User: My nanobody is meant to cover a patch of strands and adjoining loops on Immunity protein 8 of a Mesorhizobium polymorphic toxin system.

Target: MRAQYKGHRILDTDVGAFALDTWNPRDPTDFSVTIDFYAGPEGDNSADAFTATVCSPNWFLRSQGGKVFAAESVIFMRRFDYVELEKFLRDRCAATEGETWQAIGAQLTRLGRWEFDYRL

Starting binder: EVQLVESGGGLVQPGGSLRLSCAASGFTISSYDMSWVRQAPGKGLEWIGRIFPEGYGSYNPSLQSLVTISRDNSKNTLYLQMNSLRAEDTATYYCARHAGPGSREFDYWGQGTTVTVSS

This is the structural model for those sequences.
Amino acid sequence: MRAQYKGHRILDTDVGAFALDTWNPRDPTDFSVTIDFYAGPEGDNSADAFTATVCSPNWFLRSQGGKVFAAESVIFMRRFDYVELEKFLRDRCAATEGETWQAIGAQLTRLGRWEFDYRL
Amino acid sequence: EVQLVESGGGLVQPGGSLRLSCAASGFTISSYDMSWVRQAPGKGLEWIGRIFPEGYGSYNPSLQSLVTISRDNSKNTLYLQMNSLRAEDTATYYCARHAGPGSREFDYWGQGTTVTVSS
């Protein structure tokens, strides 16, 4: 079984539930945005959400500098570029295989917090 | 005025199938994450699954093989298909709208439709 990237959404806006491939930060080299990316079994019509922070190193240094920080589900881009972000997510999903979807989800949670991995 | 109205509940024999409907008004269902949730008598809420604006479904892993969520955008209606029903599937079933992208909070609920699975 192999994962397939099925899209993503930007979550930091009050734009409601629509695709945000036209979203751009005010400064593409100093930004942070929270996304969901969607992944499911290749050839299946299902997808789970994985939540990640996409940010620039400049933003990170300005906001987190001087502190110990364990970066979980963080994706760094020097400059925001939707095409590169989508390619990265697509390639990482396509490189992820497992015996079950549960096993794949456990691998993908390194990249974004899997919605079923959070059990409060 | 946002409204969600569930229908299609009733008495079903064990092993049977049932399709529930949720008619939405006051908003376009294809623009929101939409969920089904159930509550068995005397139990807490159990999330069943959701459909994304893009049309993909995401399901509670313990129910994934038994349920399918779909929608008909021309009727602004959400569906829950349930198969191989068992007594433990007896519950009130609700559809709910997520408050925003990625939110696990619901801002609107239906009144529910009751499914009873009885031999």

Advisor: All structures here are computed, and each verdict on binding is a prediction from the modelled interface, not a measurement. Numbering runs sequentially along each chain, without an antibody scheme. Each variant mutates the template, meaning the best binder so far.

User: The starting binder has no reliable placement, so its Tyr56 has no known partners. What does p.Tyr56Leu do to predicted binding?

Advisor: Improvement, and a large one. This becomes the template. Leu56, in CDR2, rests against target Lys6, Tyr38, Asn45 and Ala47, where a compact hydrophobic group probably fits better than a ring.

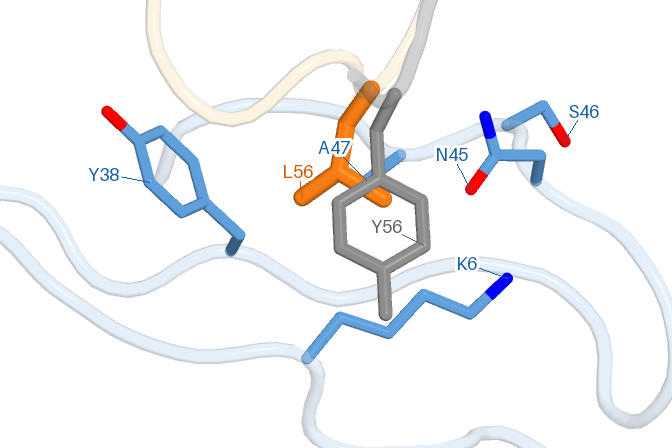
Binder p.Tyr56Leu, old side chain gray and new orange, with target Lys6, Tyr38, Asn45 and Ala47 in blue. Dashes in these pictures mark polar contacts in a single prediction; the text counts only contacts that most of the models share.

User: Binder Ser58 hydrogen-bonds to target Asp48 and Glu115. Is p.Ser58Lys harmful or helpful?

Advisor: Very harmful, the prediction says. Lysine forms a salt bridge with target Asp48 and touches Phe116, but that apparently cannot replace serine's hydrogen bonds.

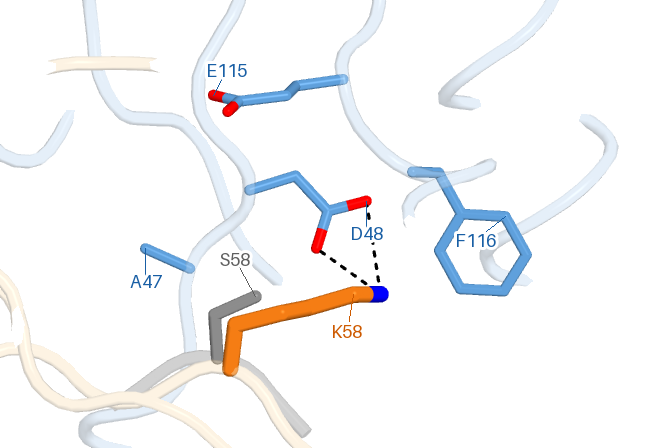
Mutation p.Ser58Lys beside target Asp48, Glu115 and Phe116.

User: Binder Arg50 pairs with target Glu115, Pro53 grazes target Arg9, and Gly102 in CDR3 grazes target Arg9, Leu11 and Asp36. Are p.Arg50Lys, p.Pro53Thr and p.Gly102Asn together a good idea or bad?

Advisor: Good: predicted affinity rises, and all three enter the template. Lys50 keeps the salt bridge, Thr53 hydrogen-bonds to target Arg9, and Asn102 to target Asp36 and Thr51. The added bonds may explain the gain, though no single mutation can be credited.

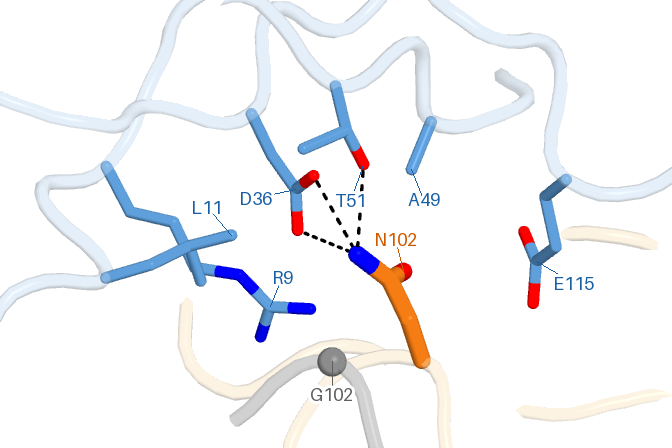
Mutation p.Gly102Asn beside target Arg9, Asp36 and Thr51.

User: Binder Lys50 pairs with target Glu115, Glu54 bonds to target Arg9 and Tyr38, and Tyr59 touches target Ser46. With p.Lys50Asp, p.Glu54Ala and p.Tyr59Glu, does it hold on as well?

Advisor: No, it is expected to hold far less well, with no dependable placement. Putting an acid near target Glu115 while removing one from beside Arg9 plausibly spoils the charge matching.

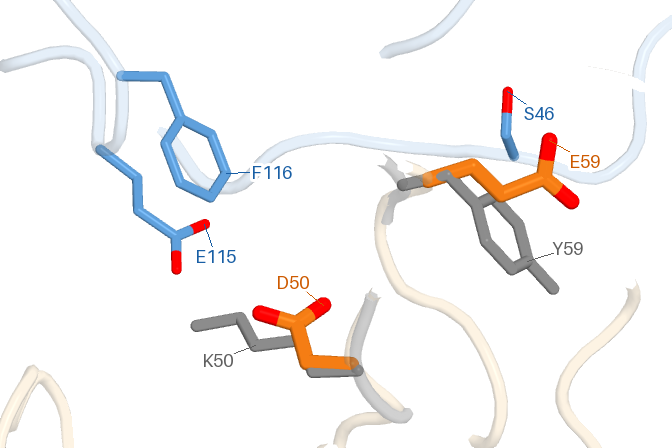
Mutations p.Tyr59Glu and p.Lys50Asp laid onto the earlier pose, near target Ser46 and Glu115.

User: Binder Ser58 hydrogen-bonds to target Asp48, and Pro101 touches target Leu11. Is binding lower or higher after p.Ser58Gln with p.Pro101Leu?

Advisor: Higher, as modelled, and both join the template. Gln58 bonds to and lies against target Asp48, while Leu101 reaches target Arg9 and Leu11. Framework Trp47 gains target Tyr118 and Leu120, and binder Pro61 also meets Tyr118. Broader packing probably accounts for the pair's gain.

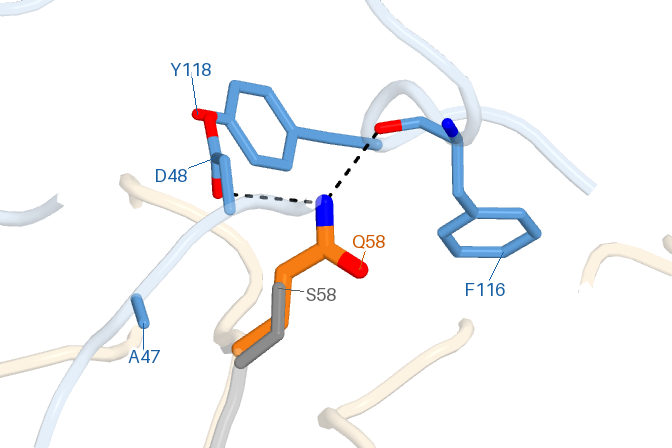
Mutation p.Ser58Gln beside target Asp48, Phe116 and Tyr118.

User: Binder Leu56 sits among target Lys6, Tyr38, Asn45 and Ala47. A verdict on p.Leu56Gln?

Advisor: Decline, predicted to be steep, and the binder has no settled position. Glutamine is similar in size but polar, suggesting that this spot needs hydrophobic packing.

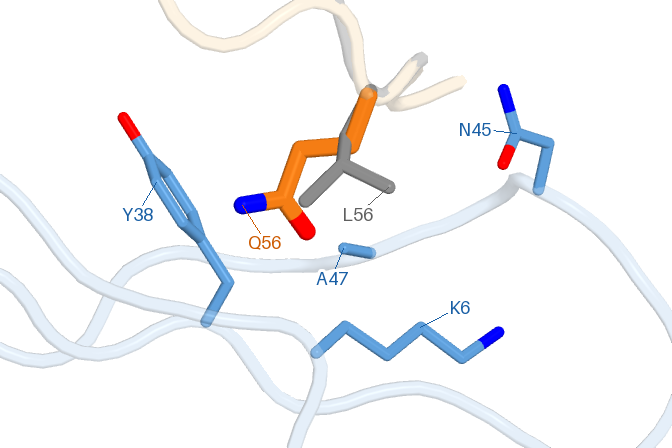
Mutation p.Leu56Gln laid onto the earlier pose, near target Lys6 and Tyr38.

User: Binder His98, in CDR3, makes no lasting target contact. Does p.His98Met hurt or help?

Advisor: Neither, by prediction, so the template keeps histidine. Methionine finds no steady partner either, which likely explains the indifference.

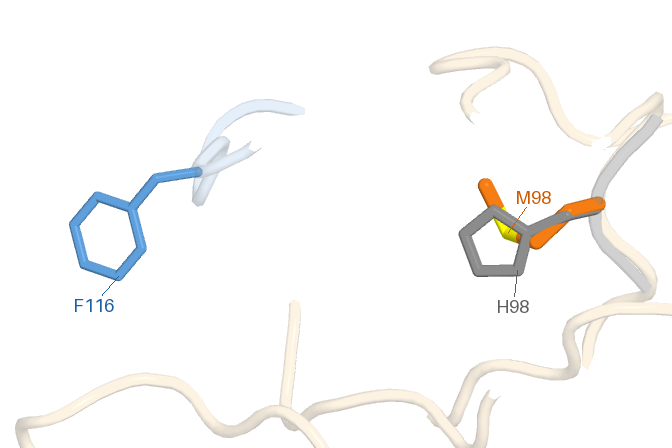
Mutation p.His98Met with target Phe116.

User: Binder Asp33, in CDR1, pairs with target Arg9, Gln58 bonds to target Asp48, and Leu101 touches target Arg9 and Leu11. Good idea or bad: p.Asp33Glu, p.Gln58Ser and p.Leu101Pro?

Advisor: Bad; predicted binding drops sharply, leaving no trustworthy placement. Two mutations merely restore an earlier template that does dock, which points to Glu33. Its extra length may misplace the charge.

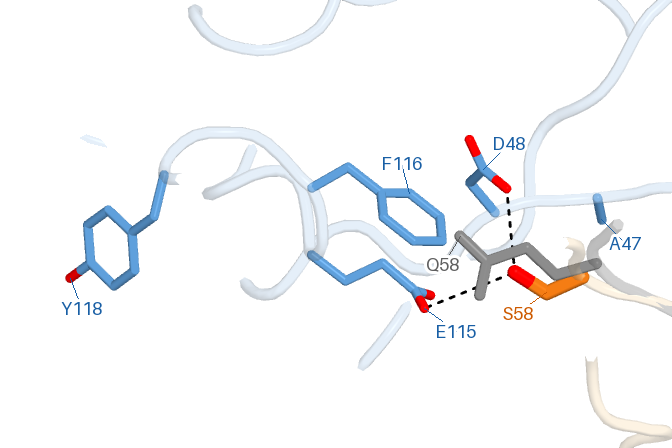
Mutation p.Gln58Ser beside target Asp48 and Glu115.

User: Binder Phe52 lies on target Tyr38 and Ala49, Thr53 bonds to target Arg9, and Tyr59 touches target Ser46. Does the grip survive p.Phe52Pro, p.Thr53Ser and p.Tyr59Ile?

Advisor: No, the modelled grip is far weaker, and no clear pose emerges. Losing two aromatic rings could remove packing, and proline might distort CDR2.

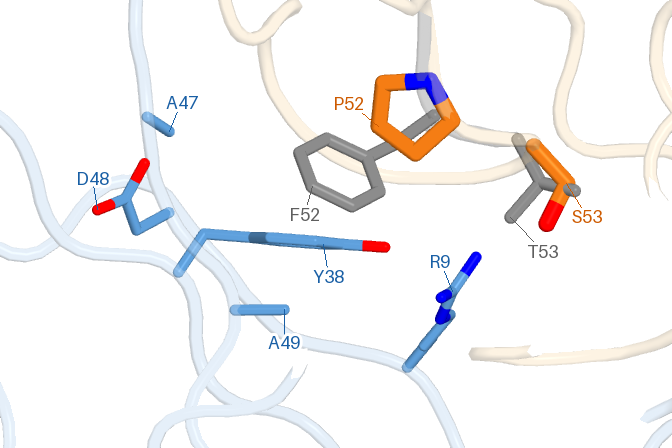
Mutations p.Phe52Pro and p.Thr53Ser laid onto the earlier pose, near target Arg9, Tyr38 and Ala49.

User: Binder Asn102 hydrogen-bonds to target Arg9, Asp36 and Thr51 and touches Glu115. Is binding lower or higher after p.Asn102Tyr?

Advisor: Much lower, as computed. Tyrosine only brushes target Thr51 and Glu115, and seems too bulky to reproduce the small amide's bonds.

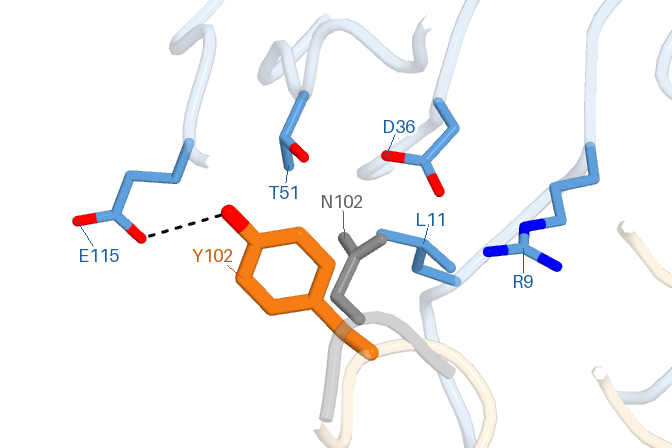
Mutation p.Asn102Tyr beside target Arg9, Asp36 and Thr51.

User: Binder Lys50 now lacks a steady partner, Phe52 lies on target Tyr38 and Ala49, and Asn102 has those same bonds. Sum up p.Lys50Trp, p.Phe52Asp and p.Asn102Arg.

Advisor: A large predicted decline, without a credible docking. Lost aromatic packing, lost hydrogen bonds and added bulk could each contribute.

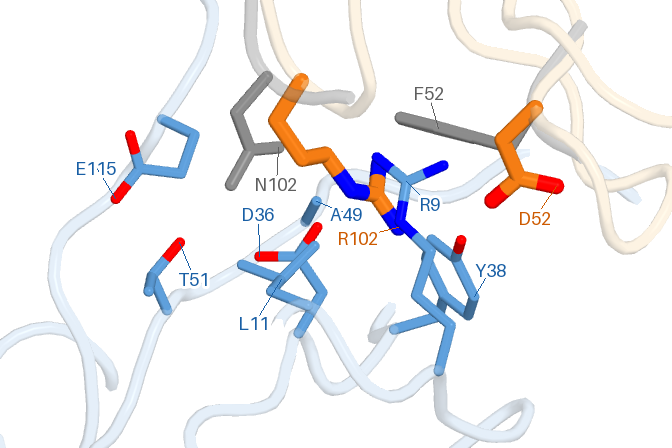
Mutations p.Asn102Arg and p.Phe52Asp laid onto the earlier pose, near target Arg9, Asp36 and Tyr38.

User: Binder Glu54 bonds to target Arg9 and Tyr38, and Leu56 nestles by target Lys6 and Tyr38. Is p.Glu54Gly with p.Leu56Arg harmful or helpful?

Advisor: Very harmful in the prediction, which cannot place the binder reliably. Removing an acid and swapping leucine for a positive charge probably suits the target's Lys6 and Arg9 poorly.

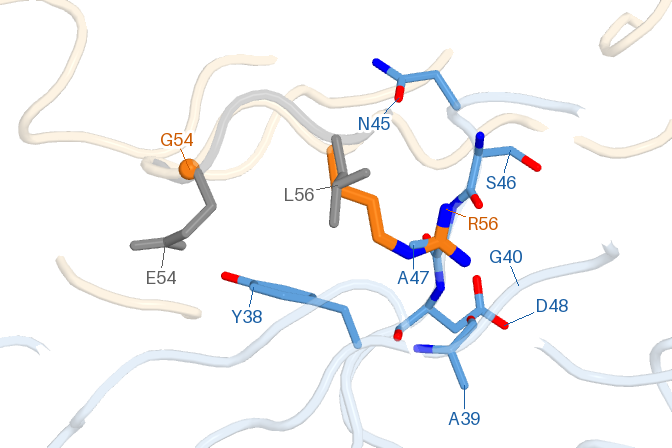
Mutations p.Leu56Arg and p.Glu54Gly laid onto the earlier pose, near target Tyr38, Asn45 and Ala47.

User: Binder Phe52 touches target Tyr38 and Ala49, Gly57 makes backbone bonds with target Asn45 and Ala47, and Tyr59 meets target Ser46. Are p.Phe52Ile, p.Gly57Ala and p.Tyr59Trp a good idea?

Advisor: A bad one; expected binding falls steeply. The backbone bonds persist, Ile52 meets target Arg9 and Tyr38, and Trp59 makes only glancing contact. The binder shifts and its Glu54 loses target Tyr38, perhaps because CDR2 no longer sits snugly.

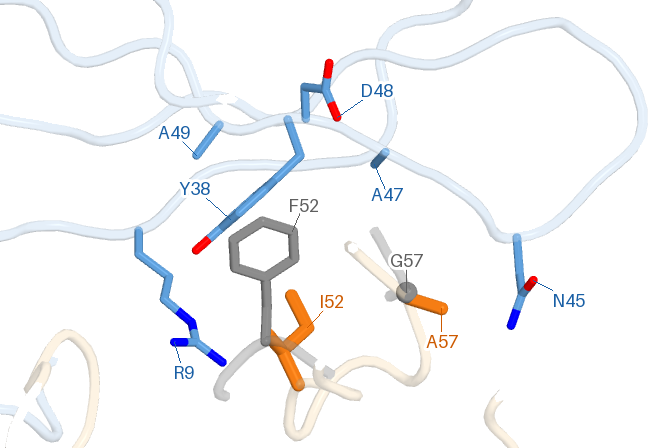
Mutations p.Phe52Ile and p.Gly57Ala beside target Tyr38, Asn45 and Ala47.

User: Binder Asp33 forms a salt bridge with target Arg9. Does the p.Asp33Ile variant hold on as well?

Advisor: No, its predicted hold is much poorer and its position uncertain. Isoleucine cannot pair with arginine, so that bridge looks like an anchor.

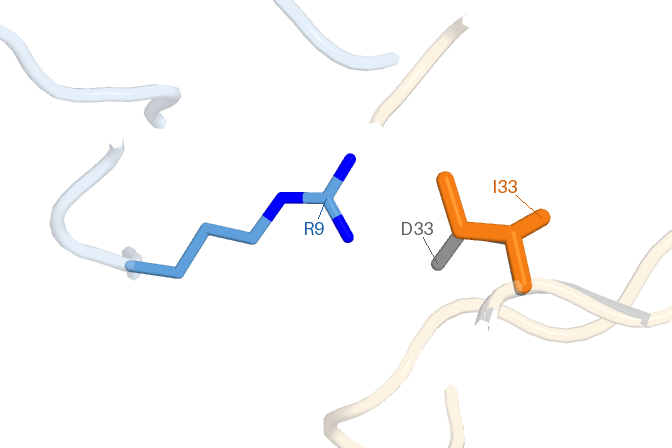
Mutation p.Asp33Ile laid onto the earlier pose, near target Arg9.

User: Binder Thr53 hydrogen-bonds to target Arg9. Lower or higher binding after p.Thr53Tyr?

Advisor: Far lower, by prediction. Tyrosine leans on target Arg9 without bonding, and binder Asn102 loses its bonds to target Arg9 and Asp36. The ring may disturb the surrounding polar network.

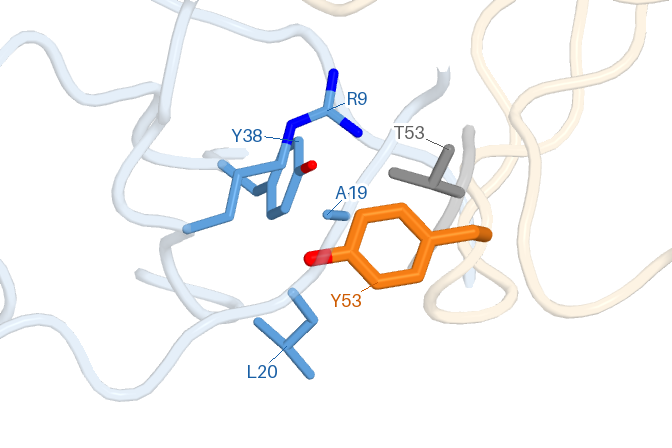
Mutation p.Thr53Tyr beside target Arg9 and Tyr38.

User: Binder Thr53 bonds to target Arg9, Gly57 to the target backbone, and Leu101 touches target Arg9 and Leu11. Your word for p.Thr53Leu, p.Gly57Asn and p.Leu101Thr?

Advisor: Decline, computed to be large. Leu53 touches target Arg9 and Ala17, and Asn57 adds a bond to target Asn45, but Thr101 misses target Leu11. Binder Asn102 again loses its bonds to target Arg9 and Asp36, and the losses probably outweigh the gains.

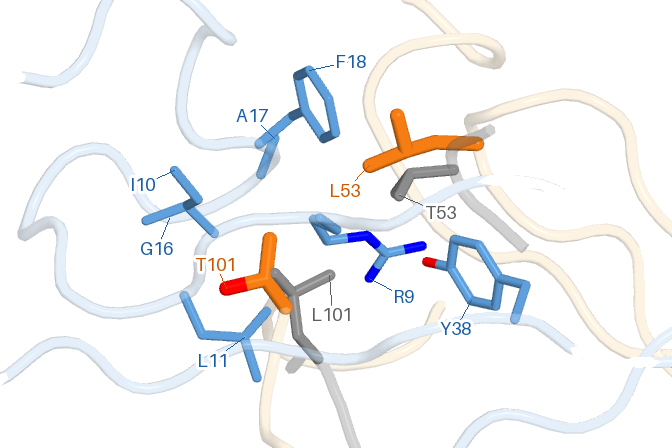
Mutations p.Leu101Thr and p.Thr53Leu beside target Arg9, Leu11 and Ala17.

User: Binder Gln58 bonds to target Asp48, and Leu101 covers target Arg9 and Leu11. Do p.Gln58Leu and p.Leu101Ile harm or help?

Advisor: They are predicted to harm greatly. Leu58 touches target Asp48 without bonding, and Ile101 engages target Arg9 but not Leu11. Either might cause the accompanying shift in pose, which costs binder Phe52 and Glu54 some contacts.

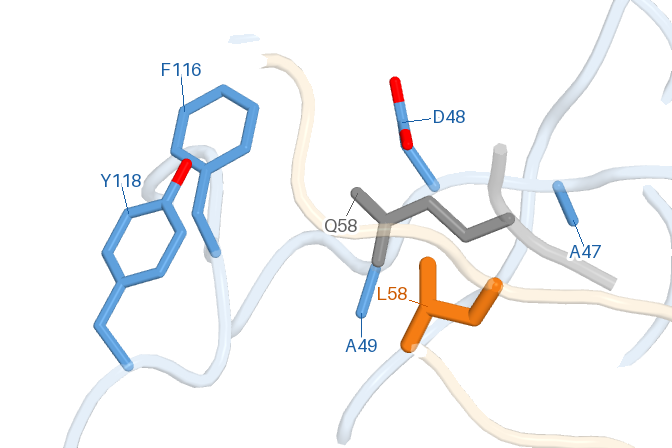
Mutation p.Gln58Leu beside target Asp48 and Phe116.

User: Binder Glu54 bonds to target Arg9 and Tyr38, Gly57 to the target backbone, and Phe106 in CDR3 touches target Leu120. Good or bad: p.Glu54Gln, p.Gly57Leu and p.Phe106Leu?

Advisor: Bad; modelled binding drops a long way. Leu57 keeps the backbone bonds, but Gln54 bonds instead to the backbone of target His8, and Leu106 has no steady partner. Binder Asn102 also loses target Arg9 and Asp36. Lost charge pairing and packing may both matter.

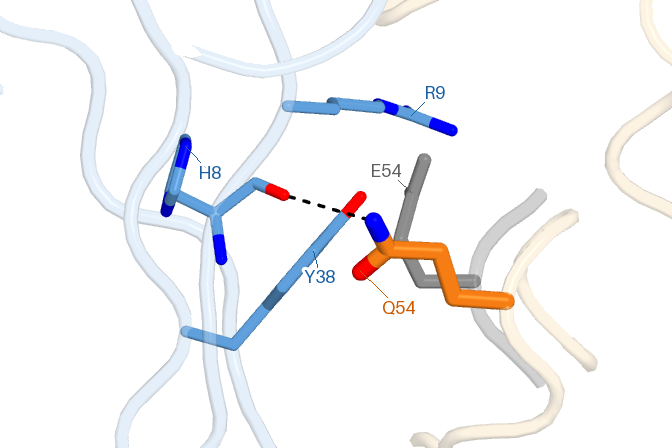
Mutation p.Glu54Gln beside target His8, Arg9 and Tyr38.

User: Which design comes out best, and what does this target want?

Advisor: The template carrying p.Arg50Lys, p.Pro53Thr, p.Tyr56Leu, p.Ser58Gln, p.Pro101Leu and p.Gly102Asn. It is predicted to bind far better than the start, through a confidently modelled interface.

Final binder: EVQLVESGGGLVQPGGSLRLSCAASGFTISSYDMSWVRQAPGKGLEWIGKIFTEGLGQYNPSLQSLVTISRDNSKNTLYLQMNSLRAEDTATYYCARHAGLNSREFDYWGQGTTVTVSS

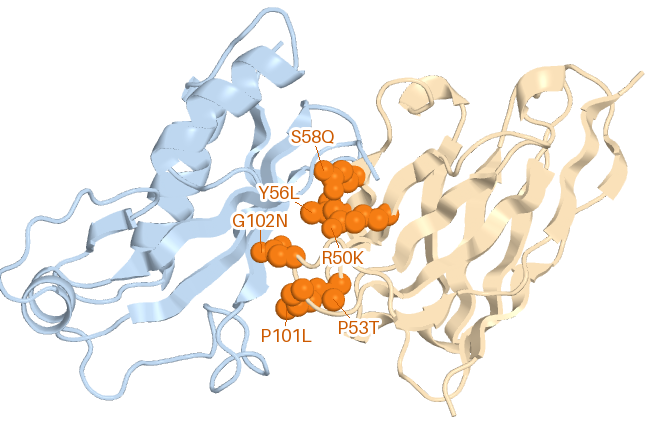
The final complex, target pale blue and binder pale orange, with side chains that differ from the start as orange spheres.

The predictions favor surrounding target Arg9 with the binder's acidic Asp33 and Glu54 and its small polar Thr53 and Asn102, the last also reaching target Asp36 and Thr51. They favor hydrophobic Leu56 and aromatic Phe52 against target Tyr38, a neutral hydrogen-bonding residue at 58 for target Asp48, and Leu101 over target Leu11. Binder Gly57 pairs with the target backbone, while Trp47 and Phe106 pack around target Leu120. Support is firmest at binder positions 33, 53, 56, 58 and 102, where single mutations isolate an effect.

They disfavor lengthening or removing the acid at 33, bulky rings at 53 or 102, polar side chains at 56, and lysine at 58, even though it makes a salt bridge.